# A minibinder against a putative acetyltransferase

The target was a putative acetyltransferase from Planctomycetota, possibly a single domain of it: MPENVPSSNTPLSRSTVKPEVAQLVIRHATLADAAKIVDFNCAISRETEGKELDREVVARGVARGIRQGDEVTYFVAEADQDLAGCLMLTREWSDWRDGWLVWIQSVYVTQEFRGRGVFRRLLETATERVQQDPDVVGLRLYVEVENERAQQVYRKTGFQDPNYKVLEKLF

The starting design was a three-helix minibinder of 71 residues: SEMTPEEREEVYEELAEMALDVLMDMINVSDVEAILETFLERAEEAFPGEPDRERREVLERIFREVERELN

The site included the target's R114–G117 loop, the helix beginning at V118, a second helical stretch from R149 to T157, and the N-terminal segment. The binder laid helix 1 and the following loop across this surface, with helices 2 and 3 adding contacts on either side.

All structures and binding changes here came from a computational model assessing predicted interfaces, and none was measured. Each variant was built from and compared with the incumbent, the best design up to that point. Mutations always refer to the binder.

## The loop after helix 1

Following V22S, S30N and R61H, the complex showed essentially unchanged predicted binding. Binder V22 had rested against target G115, S30 had made a backbone hydrogen bond to target R149, and R61 had reached target N4. The new residues at 22 and 30 only grazed the target, and H61 made no lasting contact, which suggested that the old interactions were dispensable. The starting design remained the incumbent.

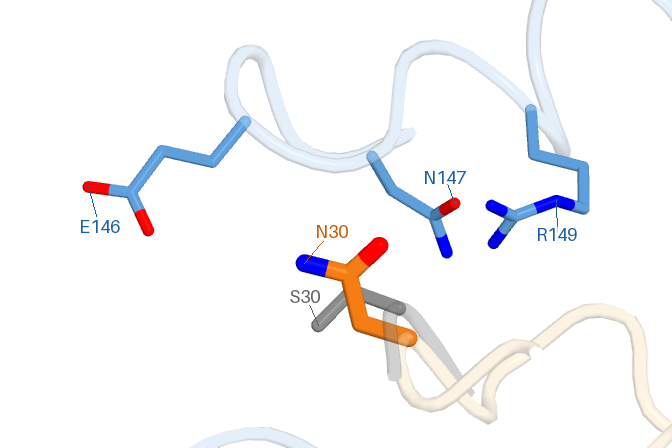
S30N near target E146, N147 and R149, with the old side chain gray, the new one orange and target residues blue, as in all close-ups. Here and below, any dashes link polar atoms that lie close in one sampled model; the text follows the consensus of the predictions, so the two can differ.

N28L, I35L and A46I together were likely a large setback. In the loop, binder N28 had leaned on target T48 and hydrogen-bonded to the backbone of target V107. Leucine, whose side chain cannot form that bond, only brushed these residues. On helix 2, L35 gained packing against target R149 and I46 a backbone bond to target S15. The lost polar contact was a plausible cause, though it was not tested alone.

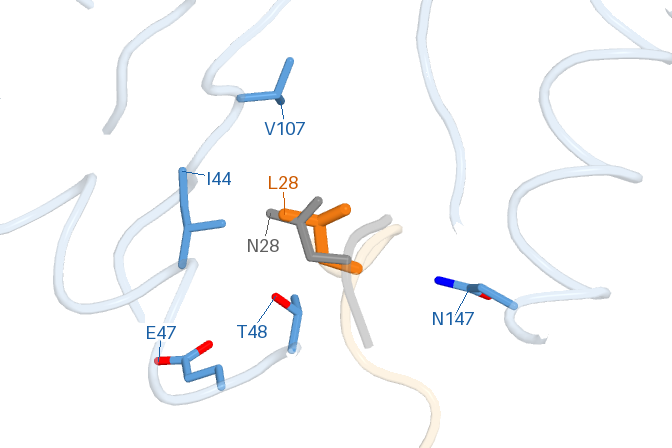
N28L among target I44, E47, T48, V107 and N147.

## Around the target's arginines

The bottom line on R42Q with F47V was far poorer predicted binding. From helix 2, binder R42 had hydrogen-bonded to the backbone of target Q111, E112 and R114. Arginine's long, donor-rich side chain suits backbone carbonyls, and the shorter glutamine kept none of these bonds. Loop position 47 was marginal to the interface both before and after, so suspicion fell mainly on R42Q.

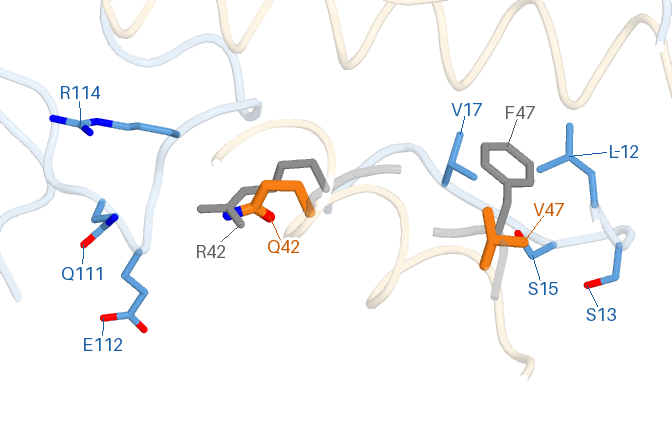
R42Q and F47V with target L12, S13, S15, V17, Q111, E112 and R114.

With M26E and E67Q, predicted affinity fell sharply. At the end of helix 1, binder M26 had lain against target R114, and glutamate kept that contact while adding a salt bridge. On helix 3, however, Q67 lost the salt bridge that E67 had made with target R149. That loss, or the cost of stripping water from the new carboxylate, may have outweighed the gain.

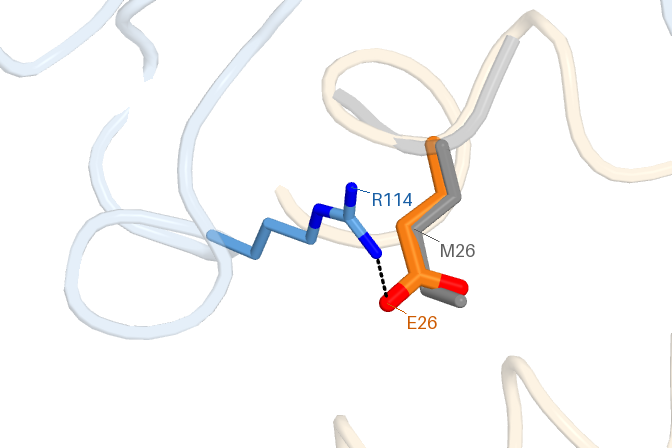
M26E beside target R114.

Binding after M18Q, V22N and E67D was predicted to be greatly reduced, and the binder could no longer be placed reliably. On helix 1, M18 had skimmed target G115 and V22 had sat against it. Serine had already been tolerated at 22, so polarity there was not a sufficient explanation. The shorter D67 might have failed to reach target R149, but no dependable structure was available to confirm this.

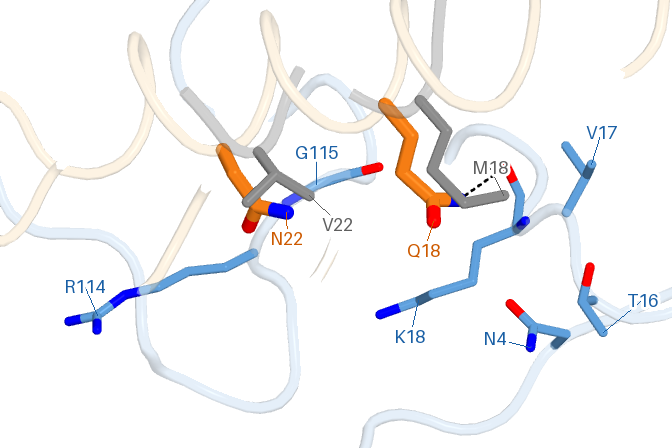
M18Q and V22N with target N4, T16, V17, K18, R114 and G115.

## The center of the site

Following S1G and I27V, the modelled complex showed impaired binding. Position 1 had no lasting contact in either form. Binder I27 had nestled against target A150, V153 and Y154, with a backbone bond to target N147. Valine preserved all of these and also met target F119, while binder M24 lost contact with target R120. The contacts gave no clear explanation, although valine, one carbon smaller, may have filled this hydrophobic pocket less well.

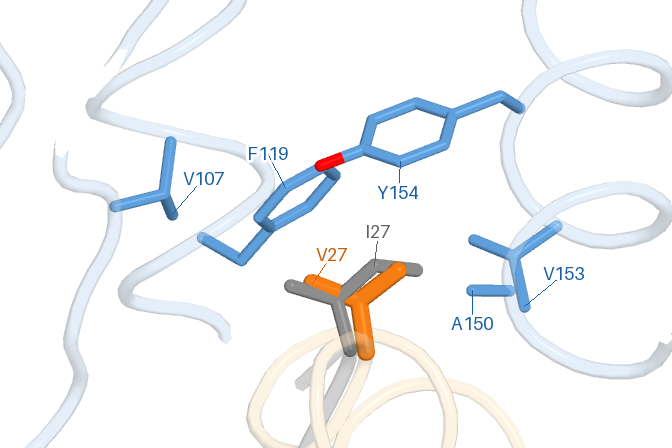
I27V among target V107, F119, A150, V153 and Y154.

The combination of E10D, D21Q and A46S was likely a major setback, and it yielded no trustworthy binding mode. On helix 1, binder E10 had formed a salt bridge with target R14, and D21 another with target R120. Shortening one acid and neutralizing the other put both bridges at risk on this basic surface. Binder A46 had only brushed target S15.

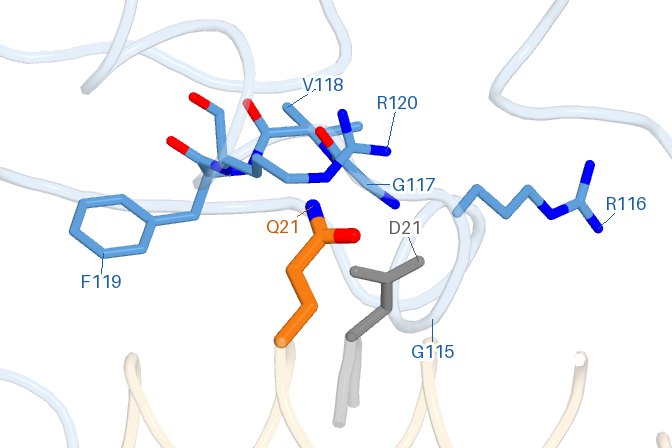
D21Q near target G115 through R120, with the variant laid onto the earlier design's pose.

For D25T with V29I, the bottom line was much poorer predicted binding, again without a reliable placement. From helix 1, binder D25 had hydrogen-bonded to the backbone of target G115, R116, V118 and F119. A loop leading into a helix often presents backbone NH groups that cradle an anion, and neutral, branched threonine would be a poor substitute for a carboxylate there. Loop residue V29 had made only glancing contacts, leaving D25T the likelier cause.

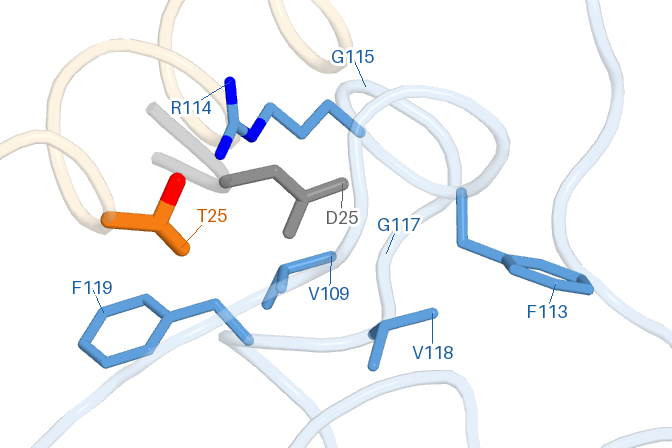
D25T with target V109, F113, R114, G115, G117, V118 and F119.

With M26W, V29A and I35L, expected affinity dropped steeply, and the model settled on no convincing complex. A rigid indole may not have fitted where the flexible binder M26 had met target R114. Binder V29 and I35 had been at the margins of the interface, but their mutations could not be cleared of blame.

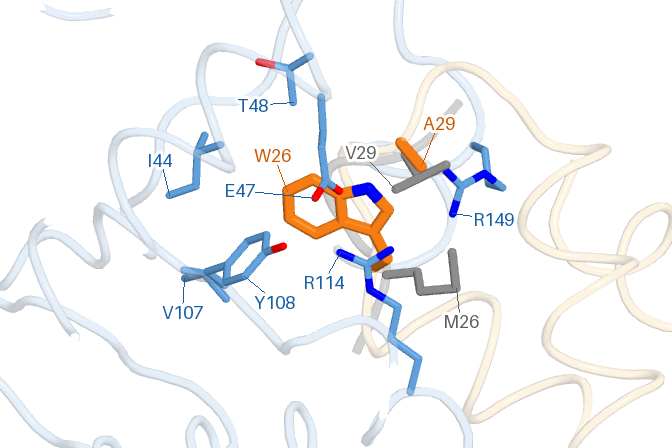
M26W and V29A with target I44, E47, T48, V107, Y108, R114 and R149.

After E2Q and M24R, predicted binding was greatly reduced, with the binder's position left uncertain. Near the N-terminus, binder E2 had hardly reached target S8, whereas M24 on helix 1 had lain against target F119 and R120. Arginine there would bring a positive charge to a partly hydrophobic patch beside another arginine, a probable mismatch. The starting design was still the incumbent.

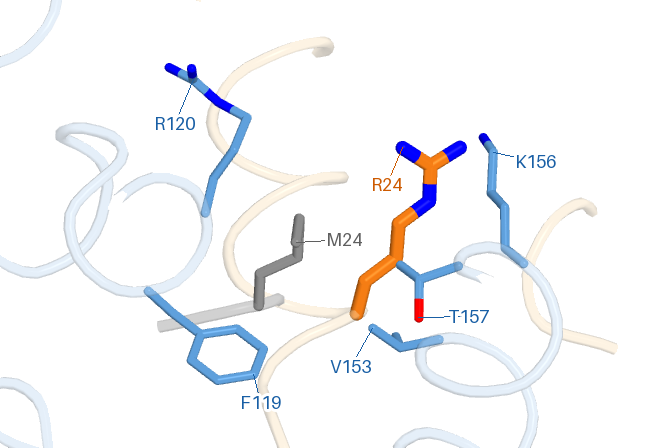
M24R near target F119, R120, V153, K156 and T157, with the variant laid onto the earlier design's pose.

## Helix 2 and the target's N-terminal segment

Following M3L, M18V and A46Y, the complex showed improved predicted binding. Binder L3 touched target L12 more lightly than methionine had, and V18 skimmed target G115 much as before. The clearest change was on helix 2, where Y46 reached target P19, beyond the range of alanine. Aromatic rings stack well against proline, which offered a plausible, though not isolated, explanation. This variant became the incumbent, carrying all three mutations forward.

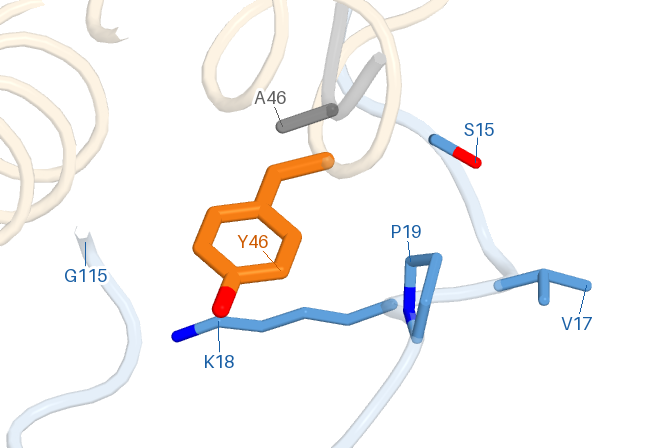
A46Y with target S15, V17, K18, P19 and G115.

E7W, L20R and Y46S were likely a setback, and the binder shifted on the target. On helix 1, W7 gained a contact with target L12, but R20 lost the packing of leucine against target K156, perhaps through charge repulsion. Binder S46 traded the contact with target P19 for a backbone bond to target S15. Either loss could have mattered.

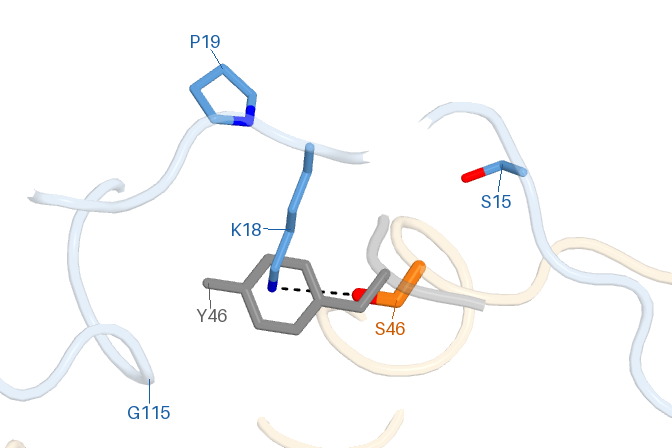
Y46S with target S15, K18, P19 and G115.

E9M, R42L and E54M came down to far poorer predicted binding, again with a displaced binder. Leucine at 42 lay against target G115 but could not replace arginine's hydrogen bonds to the backbone of target E112 and R114. Binder positions 9 and 54, on helices 1 and 3, lost only faint contacts. As with R42Q, the result was consistent with a need for those bonds.

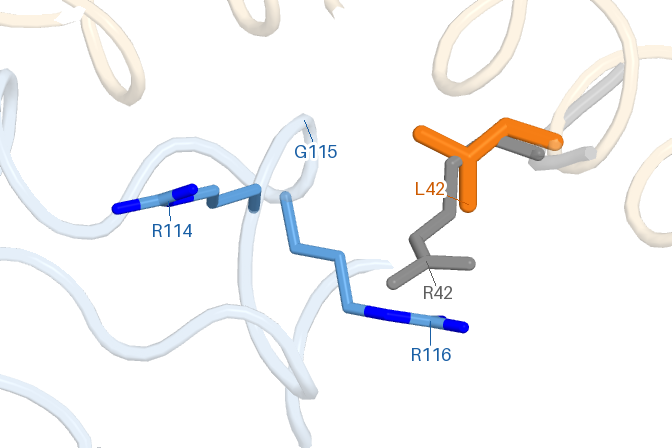
R42L near target R114, G115 and R116, with the old binder laid onto the new pose.

## The binder's loops and helix 1

With N28H, P51D and V58A, predicted affinity stayed about where it was, so the incumbent stood. Binder H28 gave up the bond to target V107 but hydrogen-bonded to target E47 and T48 and lay against target I44 and Y108. Unlike leucine, histidine apparently supplied alternative polar contacts. Loop position 51 remained away from the target, and A58 on helix 3 shed contacts with target P11 and L12 at no evident net cost.

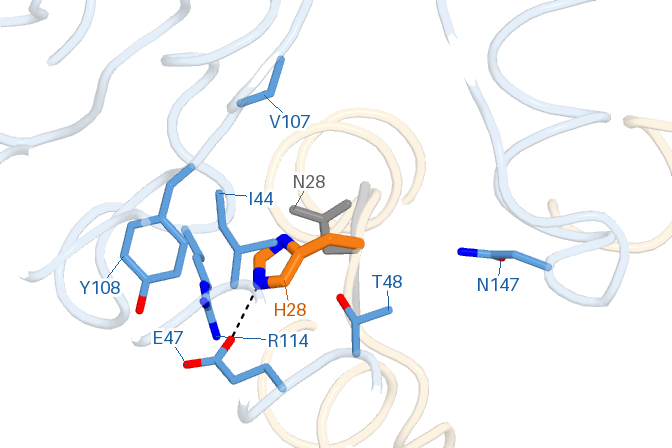
N28H among target I44, E47, T48, V107, Y108, R114 and N147.

Binding after L20F and F47Y was tentatively predicted to be unchanged, and neither mutation was retained. Binder L20 had met only target K156, while the larger F20 also covered target V153 and T157. Binder Y47, however, lost phenylalanine's contact with target R14. A gain and a loss may have cancelled, or neither may have mattered much.

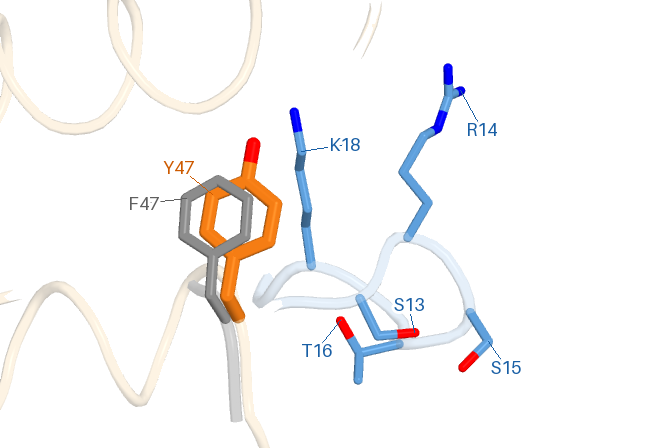
F47Y with target S13, R14, S15, T16 and K18.

Following D25E, Y46F and R55M, the modelled complex showed severely impaired binding and a shifted pose. Binder E25 kept its charge and its bonds to target G115, V118 and F119, but lost those to target R116 and G117, suggesting that the longer side chain fitted the loop poorly. Binder F46 moved from target P19 to V17, and M55 on helix 3 lost arginine's bond to the backbone of target P11, so the blame could have been shared.

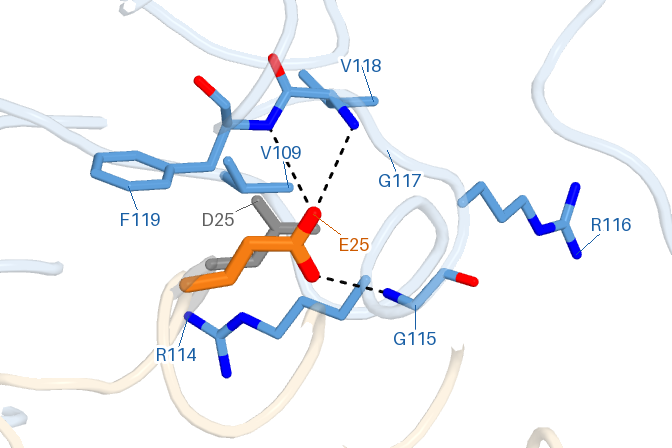
D25E with target V109 and R114 through F119.

L20F paired with T38V was likely an improvement. Binder F20 again spread across target V153, K156 and T157, and M24 also reached target T157. On helix 2, V38 lay against target R114 as threonine had, with a methyl in place of the hydroxyl, which may have suited the arginine's aliphatic stem. Because L20F had been neutral alongside F47Y, the gain could have come from either mutation or both. Both were kept.

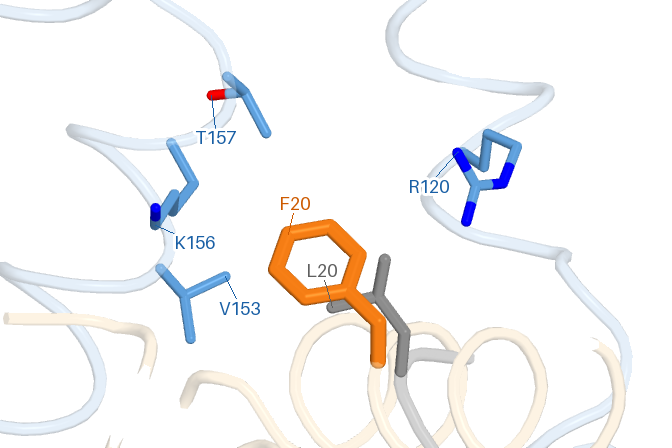
L20F with target R120, V153, K156 and T157.

## The interface as a whole

That variant was the best overall, predicted to bind better than the starting design through a confidently modelled interface. It carried M3L, M18V, L20F, T38V and A46Y: SELTPEEREEVYEELAEVAFDVLMDMINVSDVEAILEVFLERAEEYFPGEPDRERREVLERIFREVERELN

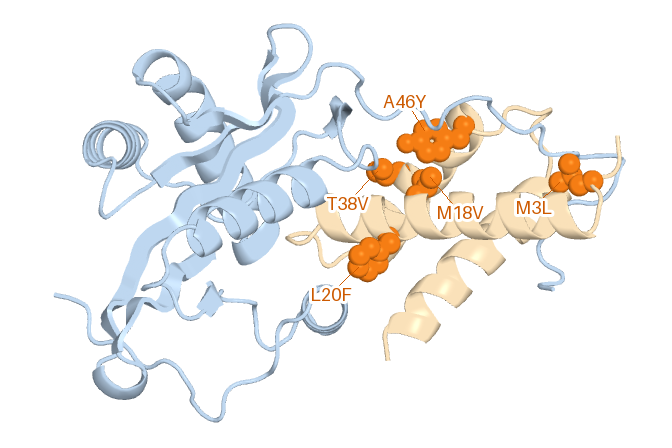
The final complex, with the target pale blue, the binder pale orange and side chains that differ from the start as orange spheres.

Since mutations always came in groups, the lessons for individual positions were inferences. The predictions favored a short carboxylate at binder position 25, bonded to the target backbone from G115 to F119, and an arginine at 42 to donate bonds to target E112 and R114. They also favored acids at binder positions 10, 21 and 67, opposite target R14, R120 and R149.

Around these polar contacts, the model preferred hydrophobic side chains: methionine at 24 and 26, isoleucine at 27, and, in the best design, phenylalanine at 20, valine at 38 and tyrosine at 46, where the ring met target K18 and P19. Position 28 accepted asparagine or histidine, both able to hydrogen-bond, while 22, 30, 51, 58 and 61 appeared more forgiving.

The changes to avoid, on these predictions, were positive charge at 20 or 24, leucine at 28, a smaller residue at 27, an acid or bulky ring at 26, and replacement of D25 or R42, even by a close chemical relative.